Mutating a nanobody against a FeoA domain protein

The binder, a nanobody, covers a largely nonpolar face of a FeoA domain protein from Eubacteriales. Beta strands form most of this surface, with loops and charged helical residues around its rim.

Target: MRSLAQLERDEKCRVERLLLAGDMKRRLMDLGFTKGTTVTCVLCGSGIKAYLVRGAVIALRNEDADKVPVSEIKN

Starting binder: DVQLVESGGGLVQAGGSLGLSCAASGTITNVQLYGWYRQAPGKQREMVATSNSFGIIAYADSAKGRFTISRDNAKNTVYLQMNSLKPEDTAVYYCNYLTRDSSGRLRYYWGQGTQVTVSS

The predicted pose of the binder on its target:
Amino acid sequence: MRSLAQLERDEKCRVERLLLAGDMKRRLMDLGFTKGTTVTCVLCGSGIKAYLVRGAVIALRNEDADKVPVSEIKN
Amino acid sequence: DVQLVESGGGLVQAGGSLGLSCAASGTITNVQLYGWYRQAPGKQREMVATSNSFGIIAYADSAKGRFTISRDNAKNTVYLQMNSLKPEDTAVYYCNYLTRDSSGRLRYYWGQGTQVTVSS
């Protein structure tokens, strides 16, 4: 299963779940990282990427983004 | 028509500190993300430190604990305080704003860069 950290620039996907714990999980849930929510990679770096979710942008380190499984958006 | 100008780069001994500034030459509104990137010769540009509109900050592993990003909204200026510098931090440092225009589209602004050289 792909993770959020594997997205390329401008690639869209759907959040499947959060395997994170603690305060980071709470912050991501508050931003709308819930099952079924669309997320787009809007900036890519070698160890950090930025994501657009529900109109907000957040940068996540790859170690955190690897704990967010995602799926392809299907019609 | 908005230009970003970085300053504060230079030559510093390993273990030293530098403060970088990034001033915008025009009005920047609806900032979604701002940050600092760097590019060493022969390497890809990497994200070093970012902050979003809610104050959520991310640092690259190589910068965590040594670098601090901040912003002065009144001066429309973003800062990067770099402490405990290492030769591996030698690079051109760029600032970036990611904004949203009135149509909701994302706009990307980049500076010209400032050289940081850390000697051993």
């Amino acid at each position: 299963m792909r993770s959020l950290a594997q997205l390329e620039r401008d690639e869209k996907c759907r959040v499947e779940r959060l395997l994170l714990a603690g305060d980071m999980k709470r912050r991501l849930m508050d931003l709308g990282f819930t099952k079924g929510t669309t997320v787009t990679c809007v900036l890519c770096g070698s160890g950090i990427k930025a994501y657009l979710v529900r109109g907000a942008v957040i940068a996540l380190r790859n170690e955190d983004a690897d704990k967010v499984p995602v799926s392809e958006i299907k019609n | 028509d908005v230009q970003l100008v970085e300053s504060g780069g230079g030559l510093v001994q390993a273990g030293g500190s530098l403060g970088l500034s990034c001033a915008a030459s025009g009005t920047i509104t609806n900032v979604q993300l701002y940050g600092w990137y760097r590019q060493a010769p022969g390497k890809q540009r990497e994200m070093v430190a970012t902050s979003n509109s809610f104050g959520i900050i991310a640092y690259a592993d190589s910068a965590k604990g040594r670098f601090t990003i901040s912003r002065d909204n009144a001066k429309n200026t973003v800062y990067l305080q770099m402490n405990s510098l290492k030769p591996e931090d030698t690079a051109v440092y760029y600032c970036n704003y990611l904004t949203r225009d009135s149509s909701g589209r994302l706009r990307y602004y980049w500076g010209q860069g400032t050289q940081v050289t850390v000697s051993s």

Numbering runs sequentially along each chain, not by an antibody scheme. At the start, the binder's CDR1 rests on target Val57, CDR2 stretches from target Leu31 to Ala59, and CDR3 meets target Val42, Leu43 and Gly55. All structures and binding effects here are computed rather than measured, and they may be mistaken. Each mutant is made from the reference, the best design so far, and compared with it.

A58L is predicted to tighten the binder's hold on the target. In CDR2, Ala58 touches target Ile48 and Ala59. Leucine keeps both and reaches Leu60 and Arg61, probably filling space that a methyl group leaves empty. Binder Arg45 also gains a backbone hydrogen bond with target Ser46. This mutant becomes the reference.

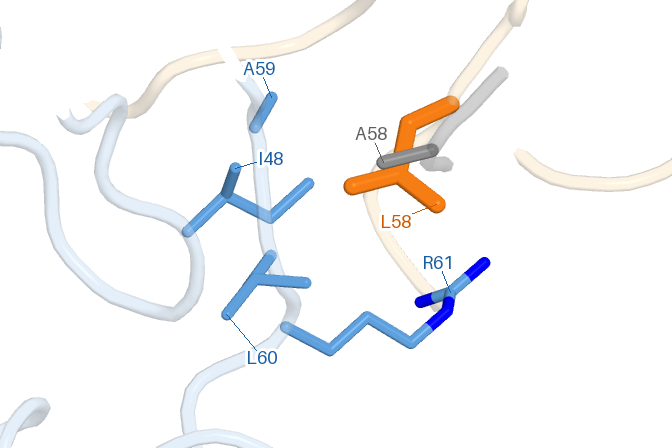
A58L beside target Ile48, Ala59, Leu60 and Arg61, with the old side chain gray, the new one orange and target residues blue. Only one of the repeated predictions is pictured each time, with dashes for its possible hydrogen bonds; the text goes by what most predictions agree on, which may be fewer bonds.

The R100W mutant is predicted to fall far short of the reference. Arg100, in CDR3, hydrogen-bonds to the backbone of target Gly55. Tryptophan loses that bond and only grazes target Asp30 as the binder shifts, while framework Met47 leaves target Leu43 and Lys49. The bulky ring seems poorly accommodated in this design.

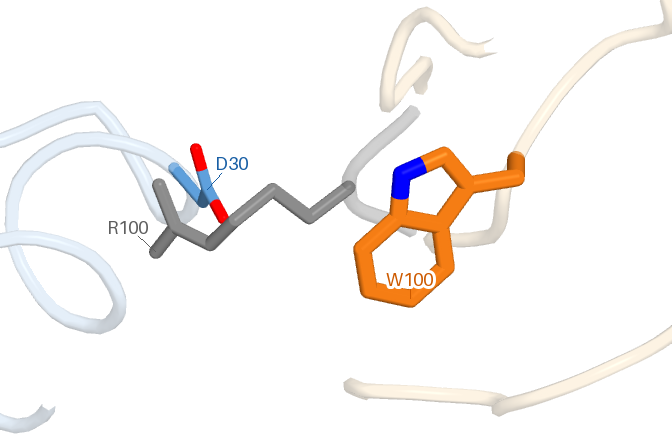
R100W and target Asp30, with the old binder laid onto the new pose.

With S53R and L98I together, predicted binding strength drops. Binder position 53, in CDR2, has no lasting contact as serine or arginine. In CDR3, Leu98 spans target Val42, Leu43 and Val57, whereas isoleucine keeps only Leu43. Branching nearer the backbone may shorten its reach, though neither mutation is tested alone.

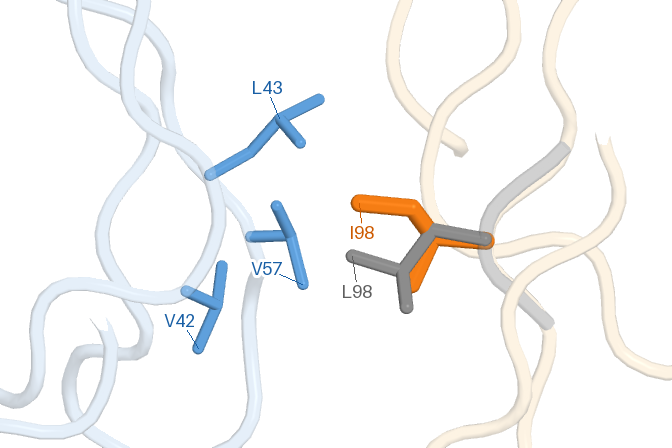
L98I with target Val42, Leu43 and Val57.

Y59I with L98I yields a binder expected to grip less firmly than the reference. Binder position 59, in CDR2, keeps its hydrogen bond to target Arg61, which uses the binder's backbone and needs no particular side chain. Ile98 again gives up target Val42 and Val57, and binder Tyr108 loses its bond to the Val42 backbone. The repetition casts suspicion on L98I without isolating it.

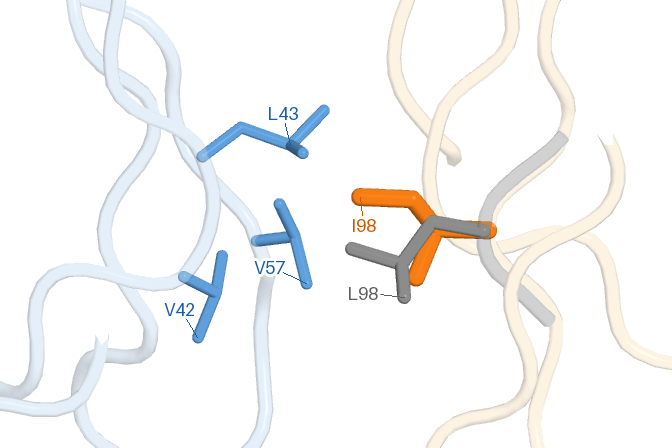
L98I among target Val42, Leu43 and Val57.

The mutant carrying L58M and Y108P shows about the same predicted binding as the reference, which stays in place. Its pose is different, however. Met58 lies against target Arg27, Leu31 and Ile58, away from leucine's partners. Pro108, in CDR3, keeps target Leu43 but loses tyrosine's hydrogen bond to Val42. A tie in another pose says little about whether these side chains are interchangeable.

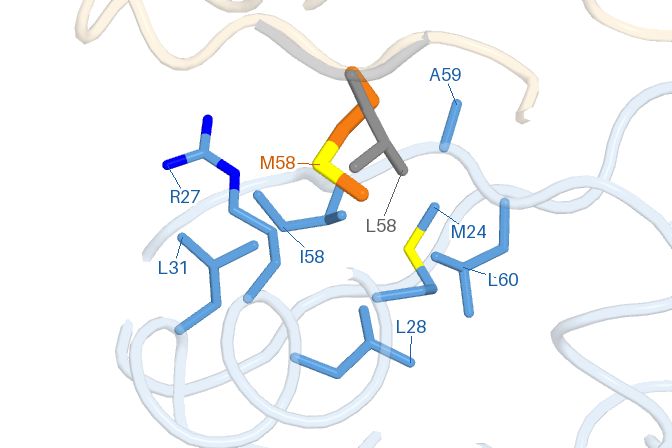
L58M with target residues including Arg27, Leu31 and Ile58, the old binder laid onto the new pose.

When L106K and Y108F are made, predicted recognition of the target deteriorates sharply. In the reference, both CDR3 residues engage target Val42, Leu106 by nonpolar contact and Tyr108 by a hydrogen bond. The mutant cannot be placed reliably, so its contacts are unknown. Adding a charge and removing a hydroxyl could each disturb this patch.

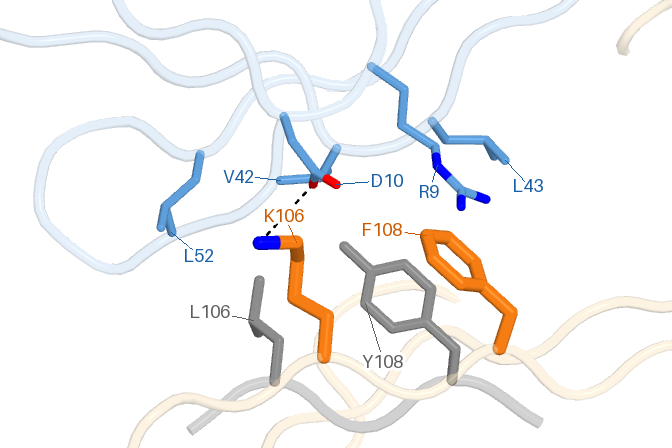
L106K and Y108F with target Arg9, Asp10, Val42, Leu43 and Leu52.

S53R with R100W leaves the predicted hold much looser. Binder Arg53 again finds no stable partner. Trp100 lies against target Leu52 but lacks arginine's bond to Gly55, and binder Met47 again loses target Leu43 and Lys49. The new nonpolar contact apparently does not cover these losses.

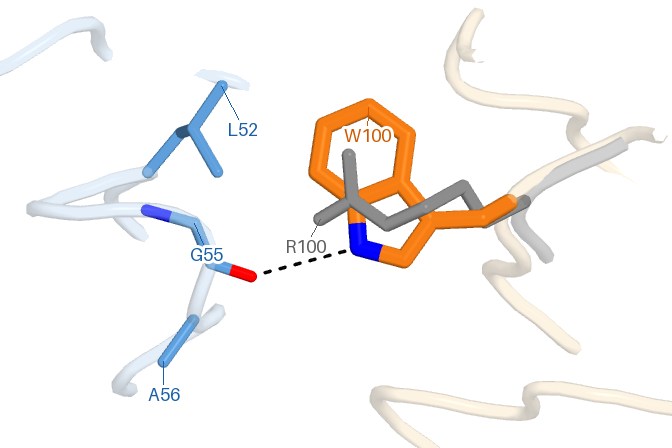
R100W with target Leu52, Gly55 and Ala56.

The mutant combining N96Y and R100W is computed to underperform the reference by a wide margin. It enlarges two CDR3 residues: Asn96, which just brushes target Leu43, and Arg100, which bonds to target Gly55. No dependable pose emerges to explain the result, although R100W alone is already costly in this reference.

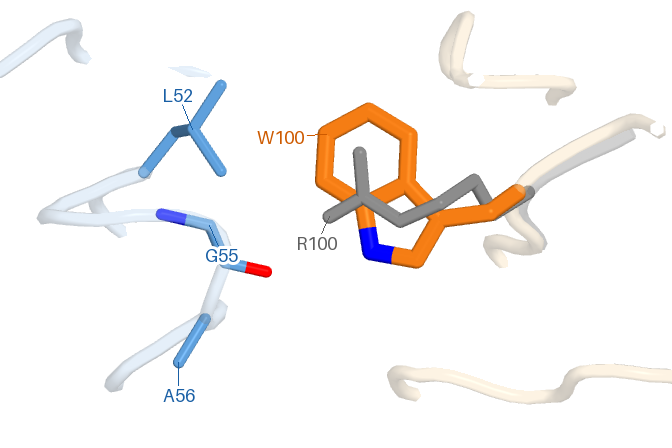
R100W near target Leu52, Gly55 and Ala56, with the mutant laid onto the earlier design's pose.

For I56A, predicted binding strength falls steeply. Ile56, in CDR2, only skims target Arg27, and alanine has no persistent contact. So small a local change hardly explains the drop. Binder Arg45 and Met47 also lose contacts, which suggests that the isoleucine helps shape the loop or seat the binder.

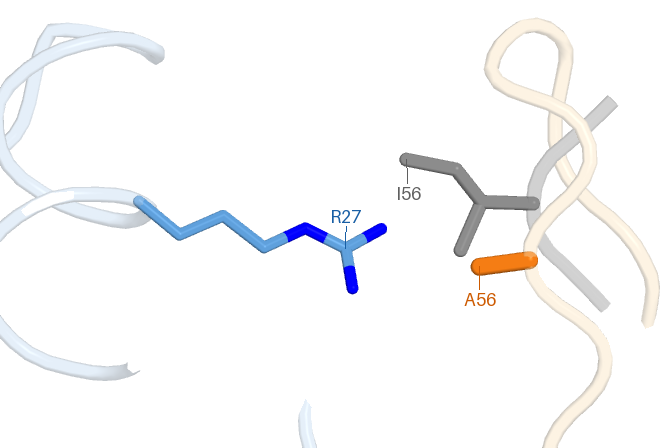
I56A beside target Arg27.

L98I with R100W gives a binder modelled to grip far less firmly. Ile98 keeps target Leu43 and Val57 but loses Val42. Trp100 covers target Leu52 and Gly55, still without the hydrogen bond that arginine makes. The ring finds a plausible surface, yet covering it appears insufficient.

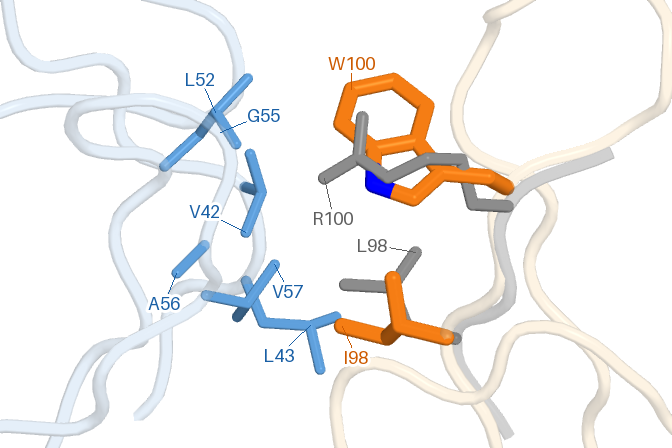
L98I and R100W with target Val42, Leu43, Leu52, Gly55, Ala56 and Val57.

The N96Y mutant shows essentially unchanged predicted binding and is not kept. Tyrosine turns asparagine's glancing touch on target Leu43 into a fuller contact. Meanwhile, binder Asn52 loses its hydrogen bond to the backbone of target Val57, and binder Phe54 leaves target Ala56 and Ile58. Gains and losses may cancel.

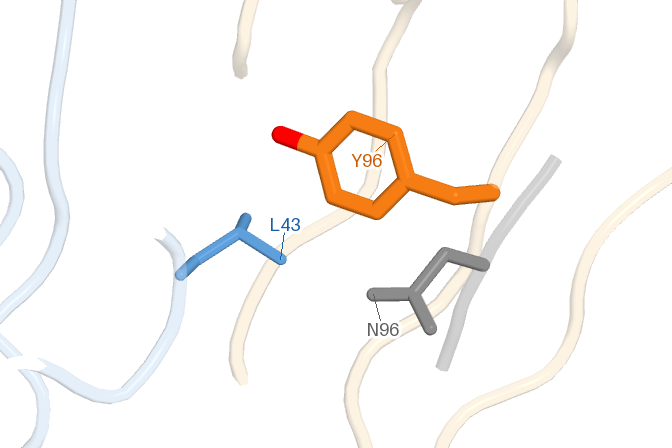
N96Y beside target Leu43.

If N52D and N96Y are made together, recognition is predicted to improve. Tyr96 again rests on target Leu43. In CDR2, Asp52 trades asparagine's bond to target Val57 for one to the Ala59 backbone, and also contacts Ile58. Binder Ser53 now bonds with target Val57, including backbone to backbone, and binder Leu33 gains target Ala50.

Since N96Y alone is neutral, N52D makes the difference, at least alongside Tyr96. A carboxylate is a good acceptor for a backbone NH, and it may align the loop with the target strand. Both mutations enter the reference.

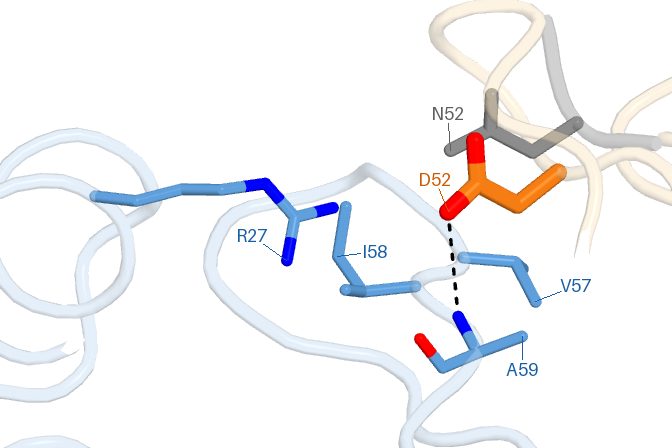
N52D with target Arg27, Val57, Ile58 and Ala59.

D52S with Y96T loosens the predicted hold. Ser52 preserves aspartate's contacts with target Ile58 and Ala59, but the small Thr96 no longer reaches target Leu43. Binder Leu33 and Ser53 also lose nonpolar contact with target Ala50 and Val57, respectively. Either mutation could be responsible, and keeping the Ala59 bond does not prevent the decline.

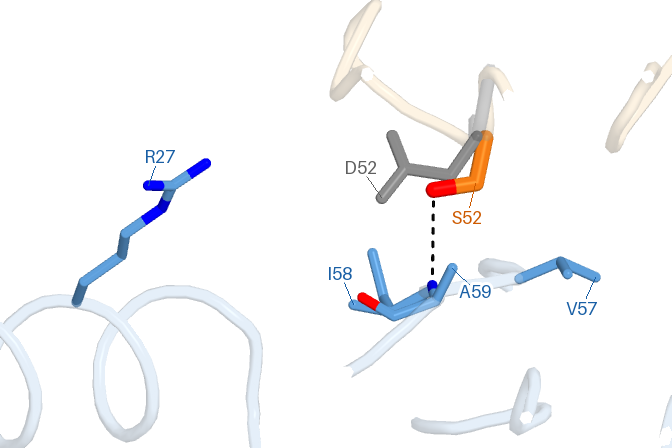
D52S with target Arg27, Val57, Ile58 and Ala59.

The mutant with L58A and L106R is expected to trail the reference. Ala58 retains only faint contact with target Ile48 and Arg61. Arg106 stays on target Val42 and adds a salt bridge to Asp10, while binder Arg100 loses its bond to target Gly55. Exposed salt bridges often contribute little, and this one may not repay the loss of leucine at 58.

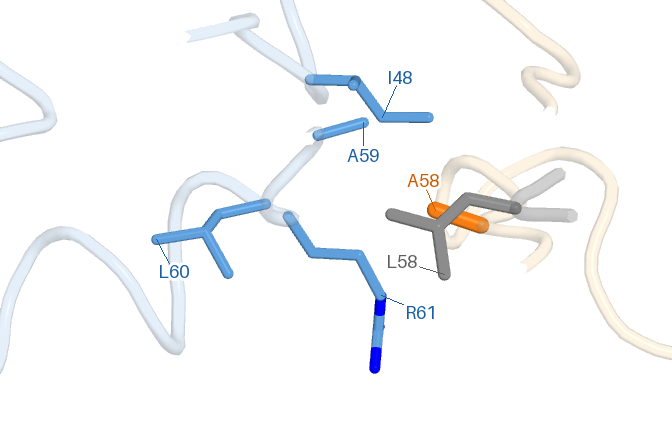
L58A with target Ile48, Ala59, Leu60 and Arg61.

With D52P and I56R, computed binding strength declines. Proline has no side-chain acceptor, and position 52 loses target Ile58 and Ala59, while binder Ser53 loses its bonds to target Val57. Arg56 presses against target Arg27, bringing like charges together. Both changes look unfavorable, but their effects cannot be separated.

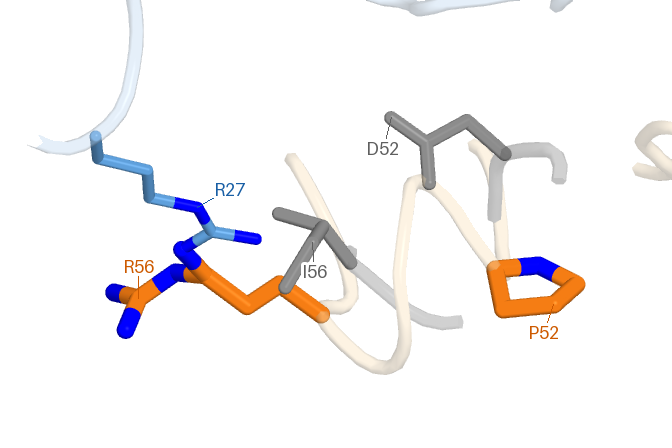
D52P and I56R near target Arg27, with the old binder laid onto the new pose.

Y59I with R100W yields a binder predicted to grip more firmly than the reference. Ile59 keeps the backbone bond to target Arg61. Trp100 now covers target Leu52 and Gly55 and also hydrogen-bonds to the Gly55 backbone, presumably through its ring NH. The earlier tryptophan mutants that could be placed all lack this bond.

Asp52 and Tyr96 may seat the binder so that the ring can do both jobs, or Ile59 may help indirectly. Neither mutation is isolated in this background, and both join the reference.

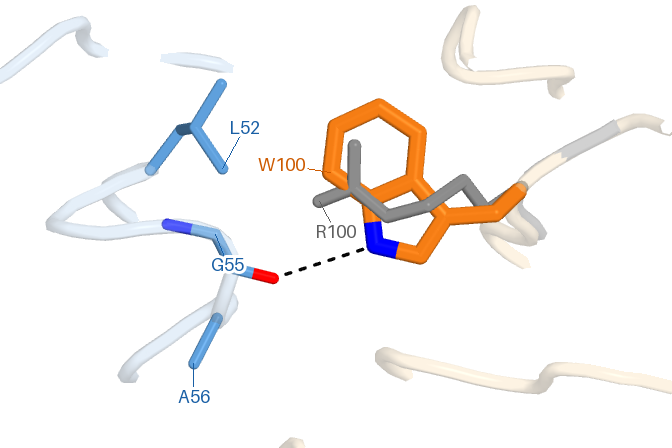
R100W with target Leu52, Gly55 and Ala56.

The D52S mutant shows greatly reduced predicted binding. In the reference, Asp52 engages target Ile58 and the Ala59 backbone, and with serine the complex has no trustworthy pose. Serine made those same contacts in an earlier mutant that also fared worse, so aspartate's charge or shape probably supplies something more. The contacts do not explain why the loss is larger here.

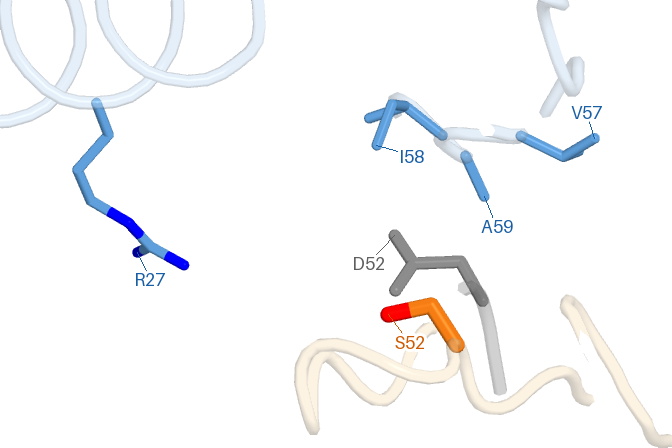
D52S among target Arg27, Val57, Ile58 and Ala59.

Once L33I and Y96S are made, predicted recognition deteriorates severely. Leu33, in CDR1, spans target Ala50 and Val57, and Tyr96 covers target Leu43. The mutant's position is too uncertain to show what replaces these contacts. Reshaping one side chain and shrinking the other may weaken the nonpolar center, but neither can be blamed alone.

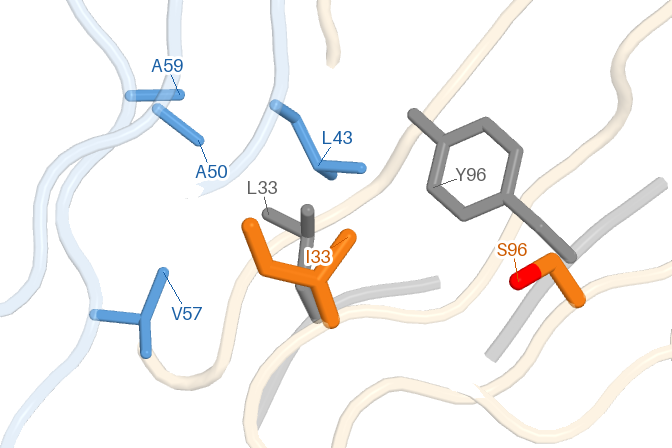
L33I and Y96S with target Leu43, Ala50, Val57 and Ala59.

The best design overall carries N52D, A58L, Y59I, N96Y and R100W. It is predicted to bind far better than the starting nanobody, with a confidently modelled interface.

Final binder: DVQLVESGGGLVQAGGSLGLSCAASGTITNVQLYGWYRQAPGKQREMVATSDSFGIILIADSAKGRFTISRDNAKNTVYLQMNSLKPEDTAVYYCYYLTWDSSGRLRYYWGQGTQVTVSS

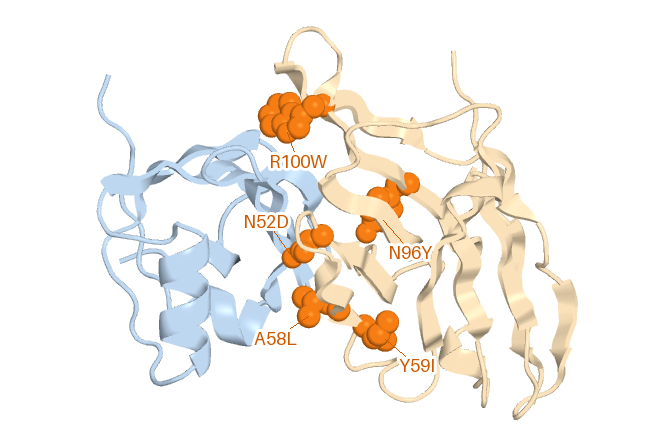
The final complex, with the target pale blue, the binder pale orange and side chains that differ from the start shown as orange spheres.

For this target, the predictions favor nonpolar cover over the strands, combined with hydrogen bonds to exposed backbone. In CDR2, they favor aspartate at 52 against target Ile58 and Ala59, Ser53 paired with target Val57, and leucine at 58 spanning target Ile48 and Ala59 through Arg61. Isoleucine is worth keeping at binder position 56 despite its slight contact, while position 59 binds through its backbone.

Elsewhere, the favored binder has Leu33 over target Ala50 and Val57, Leu98 and Leu106 on target Val42, and Tyr108 bonded to that residue's backbone. Binder Tyr37, Met47, Tyr96 and Trp110 surround target Leu43. Support for these choices comes mostly from contacts and paired mutations, and Tyr96 brings no predicted gain alone. Tryptophan at binder position 100 is favored only alongside Asp52, Ile59 and Tyr96, where it both covers target Leu52 and bonds to Gly55.

The predictions discourage serine at binder position 52 and alanine at 56 or 58. More tentatively, they discourage proline at 52, isoleucine at 98, small residues at 96 once Asp52 is present, and a positive charge facing target Arg27.